Q: A tryptophan on a strand marks this site on a gamma-glutamylcyclotransferase from Paenibacillaceae. What suits a minibinder there?

The target sequence is: MYGESGRHTIRVFVYGTLLPGMPNRHIIEPYVRAMQPGRVRGRLLDAGSYPALVLEPAIGLRFVRGNWTDIDADGLPVLDELEEFYGIEEKNDYERVWIRDADEPNHEGWVYVWPTARGYPEAAGDWWPDAASNSRNRS

The 85-residue starting binder is: SLREVFDEVLEEVLEARRSENEDPEPYPVIRFRRDDDGDDDDPSSSRTYRLVVDDGDEIRRLRLPASGSREERRRQIEEFLREVL

The two are predicted to dock like this:
């Protein structure tokens, strides 16, 4: 049984470019062990080639769809680097927070968010693959 | 680093809860962030951090200074998380 303790997995809510079929998925694919659909309370923002999530702290009237993704723990530093999360002590592009799914109490884990919208518009919907597809028509 | 201490402690606390076969409880949003961005003129005295647990009814906060031993920080974070989770 020893040696198997190093296969610890973590759960991350993926809602953007790391979703299946999206541009950065290949970066985490080696670490992915399972996925289940879910949603969290917040606003999905459209930063052009990638989204951001701002959690809605008061009354969660809006939701963002994504996948609760189980990854090997070795993948967490890879995600932190991609999201430019350098530590609690540092200035970060995204924050990494712990949250629970809006509907499924057994689904909980990490998610990368912005503290504010930073002036970016909301995406056209709650599912980035669809919103990104619509954005391709903006030329 | 403070991030590593927080990650380690949070994982330990959550694992202990899971190993007890407890029903999932209403689960708070847990964030750990720098308390302000503004004043870099005095980095040792102006940087503080907050660990925030918001369960929808109550917001619990632990404030940590930029300075402090790893052992003291670990103890403070663990004690807080075990109390609020």
């Amino acid at each position: 049984m020893y040696g198997e303790s190093g296969r610890h997995t973590i759960r991350v809510f993926v809602y953007g470019t790391l979703l299946p079929g999206m541009p950065n998925r290949h970066i985490i694919e080696p670490y992915v062990r399972a996925m289940q659909p879910g949603r969290v309370r917040g606003r999905l923002l459209d930063a052009g080639s990638y989204p951001a999530l701002v959690l809605e702290p008061a009354i969660g009237l809006r939701f963002v769809r994504g996948n609760w993704t189980d990854i090997d723990a070795d993948g967490l530093p890879v995600l932190d680097e991609l999201e430019e999360f350098y530590g609690i002590e540092e200035k970060n592009d995204y924050e990494r927070v712990w949250i629970r799914d809006a509907d499924e109490p057994n689904h909980e884990g990490w998610v990368y968010v912005w503290p504010t919208a930073r002036g970016y518009p909301e995406a056209a919907g709650d599912w980035w693959p669809d919103a990104a597809s619509n954005s391709r028509n903006r030329s | 680093s403070l991030r590593e201490v927080f990650d380690e402690v949070l994982e330990e606390v959550l694992e202990a809860r899971r190993s007890e076969n407890e029903d999932p409880e209403p689960y708070p949003v847990i964030r750990f962030r720098r308390d302000d961005d503004g004043d870099d003129d005095d980095p040792s005295s102006s940087r503080t951090y907050r660990l925030v647990v918001d369960d929808g009814d109550e917001i619990r906060r632990l404030r940590l200074p930029a300075s402090g031993s790893r052992e003291e920080r670990r103890r403070q974070i663990e004690e807080f998380l075990r109390e609020v989770l």

A: Every structure and binding outcome here comes from computation, with nothing measured. Each candidate carries replacements in the binder and is compared with the incumbent, the best design so far.

Q: Does Y to M at position 27 improve recognition of the target?

A: No, predicted recognition worsens. This loop position gives up an aromatic ring and a hydroxyl, but neither design docks reliably, so contacts cannot explain the result.

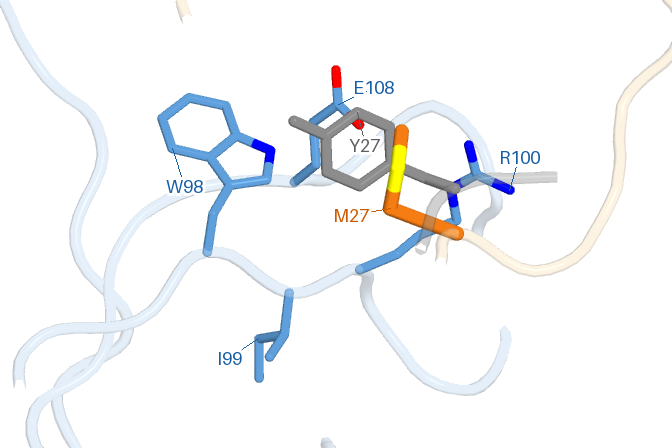
Y to M at position 27, old side chain gray and new orange, with target W98, I99, R100 and E108 in blue. Each close-up shows one of several predicted models, with close polar atoms joined by dashes; the description keeps to bonds found in a majority of the models.

Q: Is a candidate with L to Y at position 14, P to H at 24 and Y to R at 49 worth pursuing?

A: No, it is predicted to bind worse. The replacements span the first helix, a loop and the second strand. With docking still uncertain, none can be singled out.

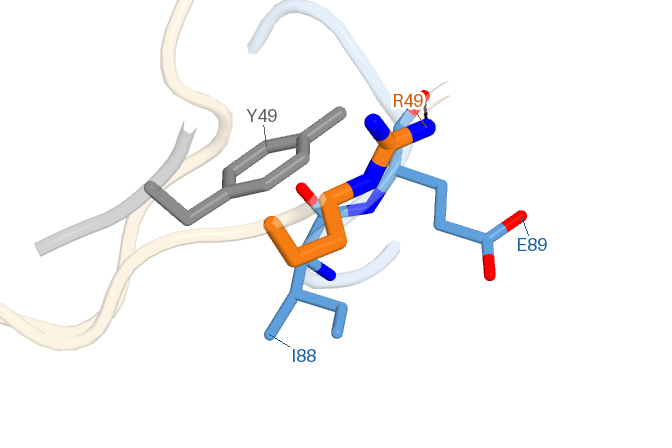
Y to R at position 49, with target I88 and E89.

Q: Would F to L at position 6 and R to Y at 17 strengthen the grip?

A: Yes, modelled binding strengthens, and both carry forward. The binder now has a credible placement, though neither first-helix residue touches the target consistently, so the benefit may be indirect.

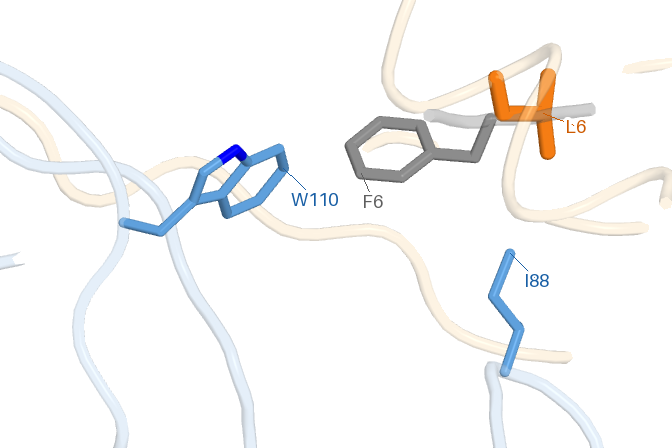
F to L at position 6, with target I88 and W110.

Q: Which direction does binding move with Y to M at position 17?

A: Upward, by prediction, and M17 joins the incumbent. Neither side chain makes a lasting target contact, leaving the gain unexplained.

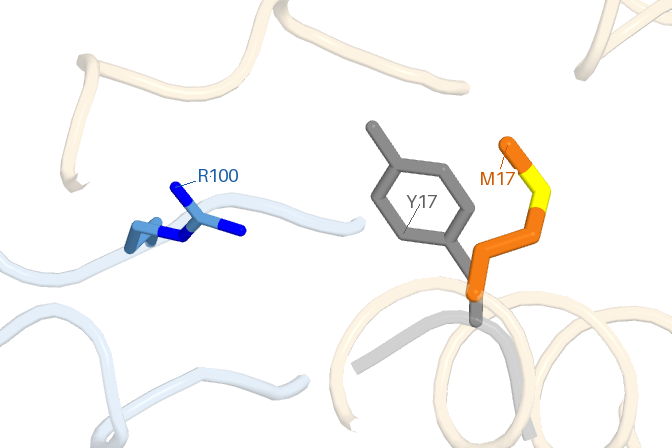
Y to M at position 17, with target R100.

Q: Is the candidate with I to V at position 30 and R to D at 70 tighter or looser than the incumbent?

A: Far looser, as modelled, with no reliable placement. Binder I30, in the first strand, shares a backbone hydrogen bond with target W98, while second-helix R70 has no regular target partner. Valine keeps those backbone atoms, so altered packing or the charge reversal may be responsible.

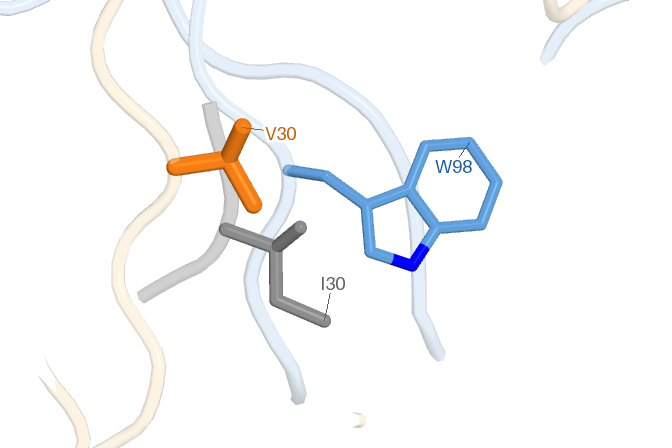
I to V at position 30, with target W98.

Q: What is your best estimate for R to I at position 3 with E to A at 8?

A: Binding weakens greatly, by this estimate. In the first helix, isoleucine removes a positive charge near target R96 but only grazes that residue, and alanine gives up E8's packing against target Y2. Lost contact may outweigh the relieved repulsion.

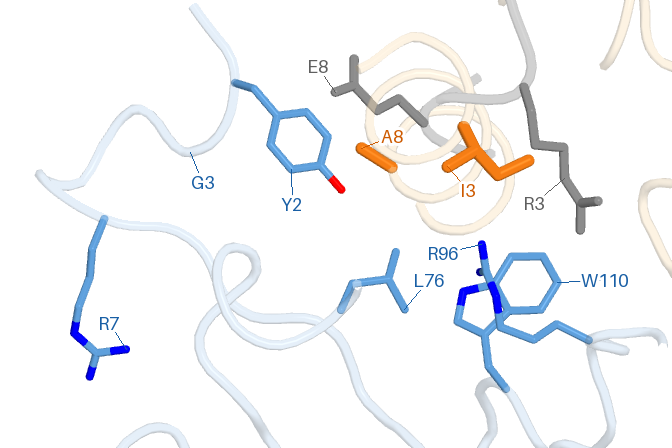
R to I at position 3 and E to A at 8, with target Y2, L76, R96 and W110.

Q: Does R to F at position 3 confer improved recognition?

A: Yes, predicted recognition improves, and F3 stays. In place of a like charge beside target R96, a ring rests against target I10, L76, R96 and W110, whose hydrocarbon and aromatic surfaces plausibly suit it. The binder shifts: L6 reaches target W110, and D7 trades a salt bridge with target R96 for a hydrogen bond to target H8.

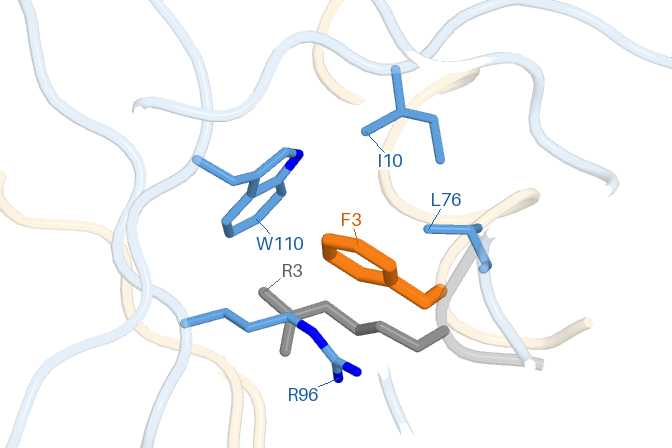
R to F at position 3, the old binder overlaid on the new pose, with target I10, L76, R96 and W110.

Q: Is F to L at position 32 worth pursuing?

A: Not for predicted binding, which is about unchanged, so F32 remains. This strand position loses its backbone hydrogen bond to target R96 and its packing against target R96 and W110. Binder Y27 newly engages target W98, perhaps compensating.

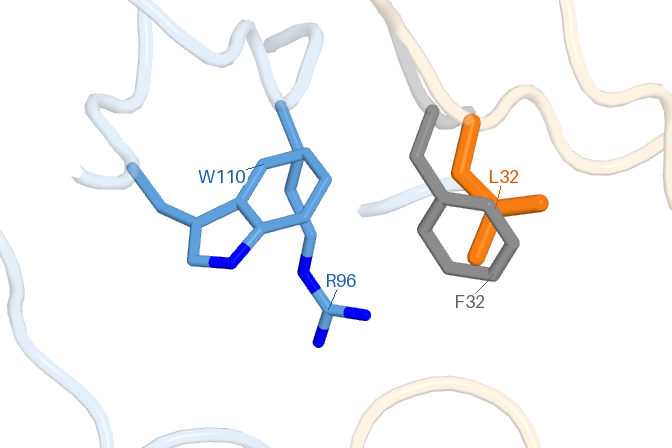
F to L at position 32, with target R96 and W110.

Q: Would D to E at position 7, R to Q at 18 and Y to E at 27 strengthen the grip?

A: No, the modelled grip weakens sharply, and docking becomes uncertain. In the incumbent, D7 hydrogen-bonds to target H8 and W110, while R18 and Y27 both engage target E108. Removing a positive charge and adding a negative one near that glutamate probably hurts, though the effects cannot be separated.

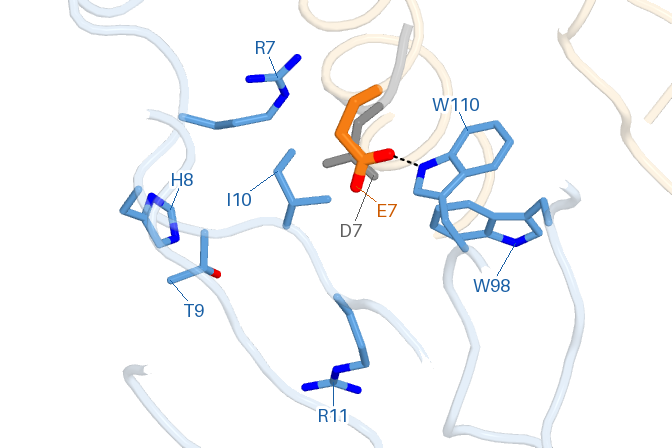
D to E at position 7, with target H8, I10 and W110.

Q: Which way does binding move with E to A at position 4, R to Y at 18 and D to L at 40?

A: Steeply downward, as computed, leaving no dependable pose. Binder E4 ordinarily lies against target H8 and A73, R18 pairs with target E108, and loop residue D40 has no steady partner. Losing the packing or the salt bridge could explain it.

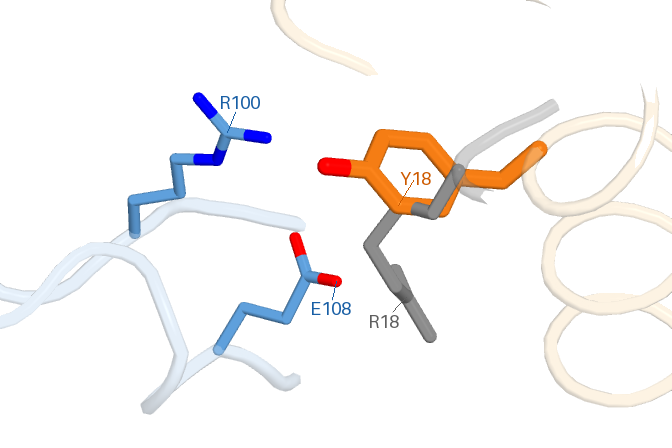
R to Y at position 18, overlaid on the earlier pose, with target R100 and E108.

Q: Is binding tighter or looser with R to K at position 33 and D to N at 37?

A: Neither; predicted affinity roughly matches the incumbent, which stays. Strand residue K33 forms a salt bridge with target E95, which arginine only brushes here, and loop position 37 loses a faint touch on target K91. An added ion pair need not bring a net gain.

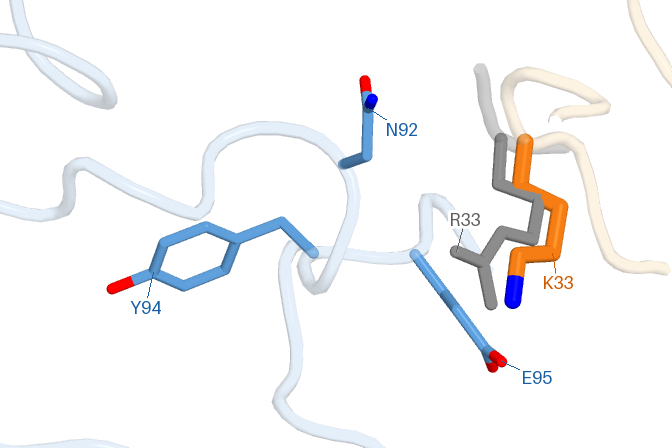
R to K at position 33, with target N92, Y94 and E95.

Q: Do you expect R to E at position 18 to strengthen, weaken or preserve binding?

A: It weakens binding greatly, by this estimate, and the placement becomes unreliable. Binder R18 forms a salt bridge with target E108, so glutamate likely turns attraction into repulsion. This lone replacement supports a role for R18 in the earlier combined losses.

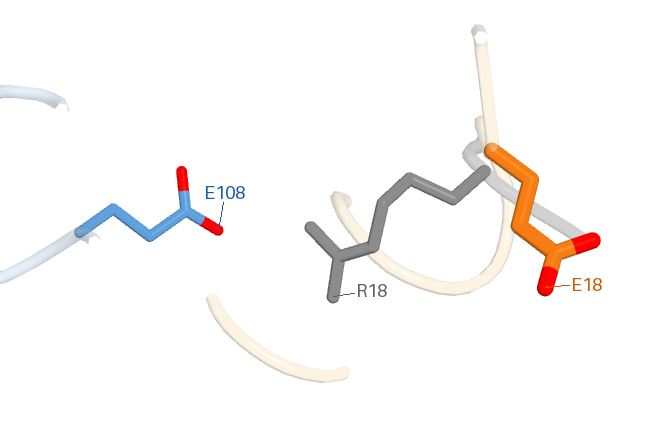
R to E at position 18, with target E108.

Q: Does E to L at position 8 improve recognition?

A: No, predicted recognition is much worse. Binder E8 hydrogen-bonds to and packs against target H8, whereas leucine, lacking a polar side chain, hardly reaches it. The binder shifts, and F3 leaves target I10, L76 and W110, suggesting that E8 helps align the helix.

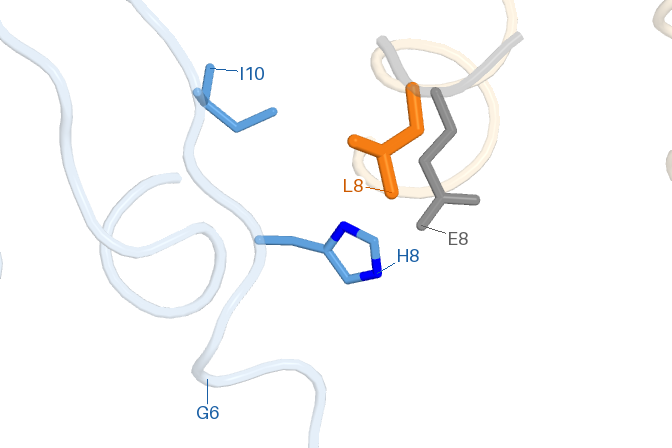
E to L at position 8, with target G6, H8 and I10.

Q: Is D to S at position 23 with R to S at 34 worth pursuing?

A: No, it is expected to bind far worse. Loop residue D23 loses its salt bridge to target R100, and strand residue R34 its bridge to target E84. S34 hydrogen-bonds to target E89, but the binder shifts and F3 leaves its patch. Either charge may help hold the orientation.

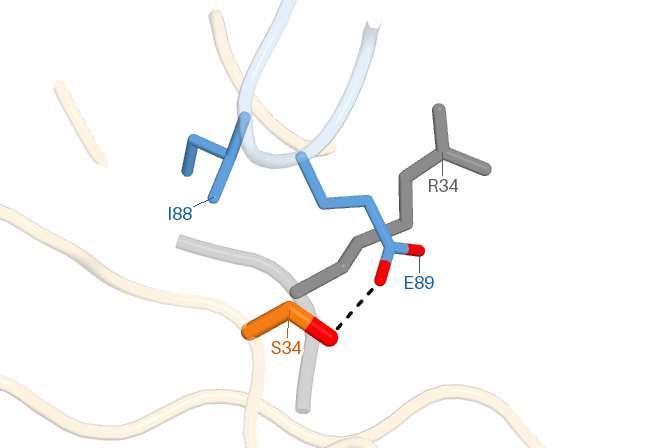
R to S at position 34, the old binder overlaid on the new pose, with target I88 and E89.

Q: Would E to Q at position 11, V to T at 29 and F to L at 32 strengthen the grip?

A: Yes, computed binding strengthens, and all three are kept. Strand residue T29 nestles against target P57 and V97, where valine only skims V97. Helix position 11 eases off target W98, binder Y27 engages it, and L32 loses target contact. Since L32 alone is about neutral, Q11, T29 or the combination probably supplies the gain.

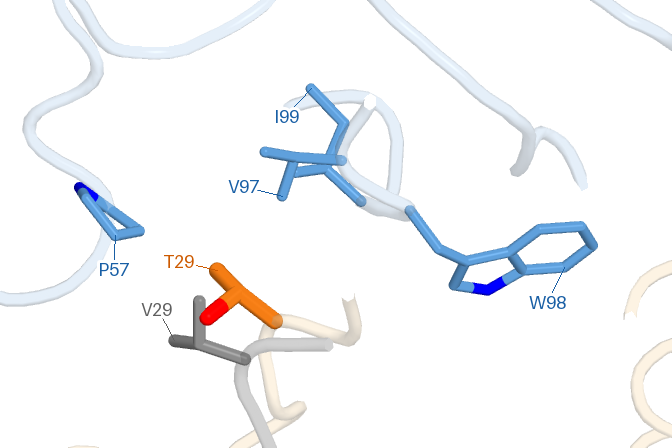
V to T at position 29, with target P57, V97, W98 and I99.

Q: Which direction does binding move with E to D at position 25 and Y to D at 27?

A: Far downward, by prediction. Binder Y27 hydrogen-bonds to target W98 and E108 and lies across target W98, I99 and R100. Aspartate manages only glancing contacts elsewhere in a shifted pose. Position 25 has no consistent contact either way, making the lost tyrosine the likelier cause.

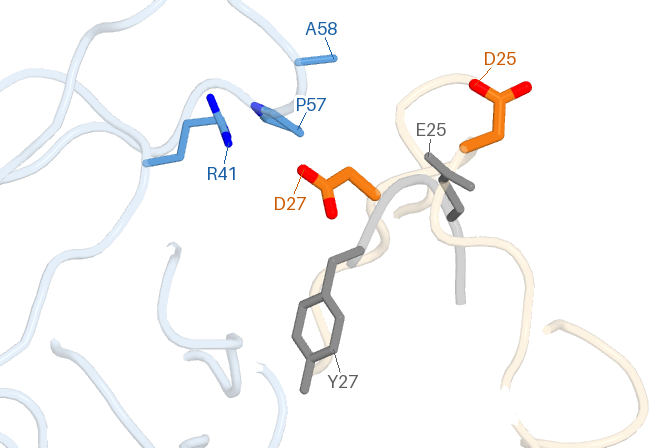
Y to D at position 27 and E to D at 25, the old binder overlaid on the new pose, with target R41, P57 and A58.

Q: Is the candidate with E to L at position 4 and L to V at 64 tighter or looser?

A: Tighter, as modelled, and it becomes the incumbent. Helix residue L4 settles against target H8, A73 and L76, a largely nonpolar patch that glutamate only grazes, although F3 loses target I10. Third-strand position 64 makes no lasting contact, so L4 seems the likelier contributor, but it is not isolated.

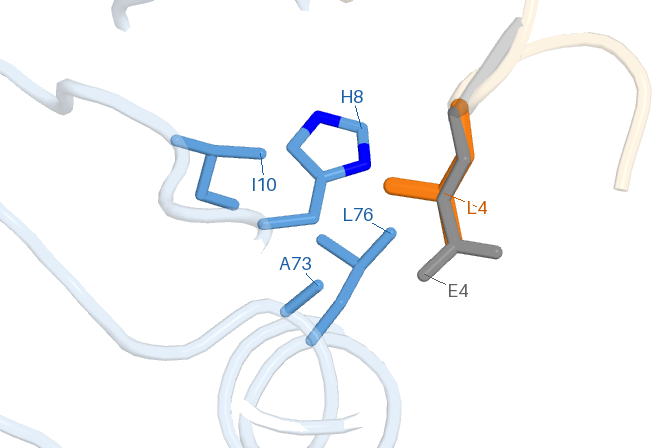
E to L at position 4, with target H8, I10, A73 and L76.

Q: What is your estimate for F to Y at position 3, D to K at 7 and R to K at 18?

A: Much weaker binding is predicted, without a trustworthy pose. Tyrosine adds a hydroxyl where F3 meets target L76, R96 and W110. K7 cannot accept hydrogen bonds from target H8 and W110 as aspartate can, and the shorter K18 may not span target N106 and E108. Any could contribute.

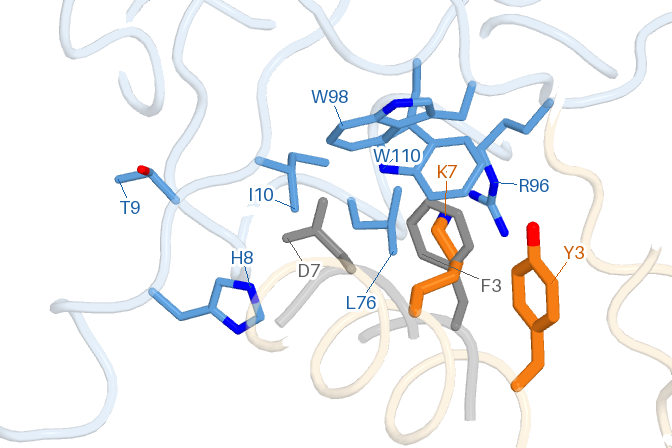
D to K at position 7 and F to Y at 3, overlaid on the earlier pose, with target H8, L76, R96 and W110.

Q: Which design is best overall?

A: The incumbent carrying F3, L4, L6, Q11, M17, T29, L32 and V64 is predicted to bind far better than the start, with a confidently modelled interface.

Its sequence is: SLFLVLDEVLQEVLEAMRSENEDPEPYPTIRLRRDDDGDDDDPSSSRTYRLVVDDGDEIRRLRVPASGSREERRRQIEEFLREVL

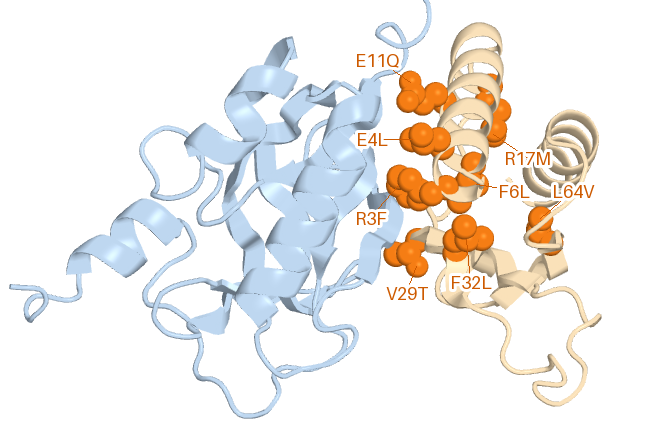
The whole final complex, target pale blue and binder pale orange, with side chains that differ from the start as orange spheres.

Q: What does this target want from a binder?

A: The predictions favor a helix with a nonpolar face: F3 and L4 around target L76, and L6, L10 and L14 over target W110 and W98. Beside it, they favor a strand pairing I30's backbone with target W98, with T29 against target P57 and V97, preceded by a loop tyrosine at 27 that both packs and hydrogen-bonds.

Polar partners appear to set the orientation. The favored design has D7 bonding to target H8 and W110, positive R18 facing target E108, negative D23 facing target R100, and R31 and R33 facing target E95.

The predictions disfavor arginine at binder position 3, leucine at 8 and a negative charge at 18. On the less certain evidence of combined replacements, they also discourage changing D7, putting an acid at 27, or stripping the charges from 23 and 34.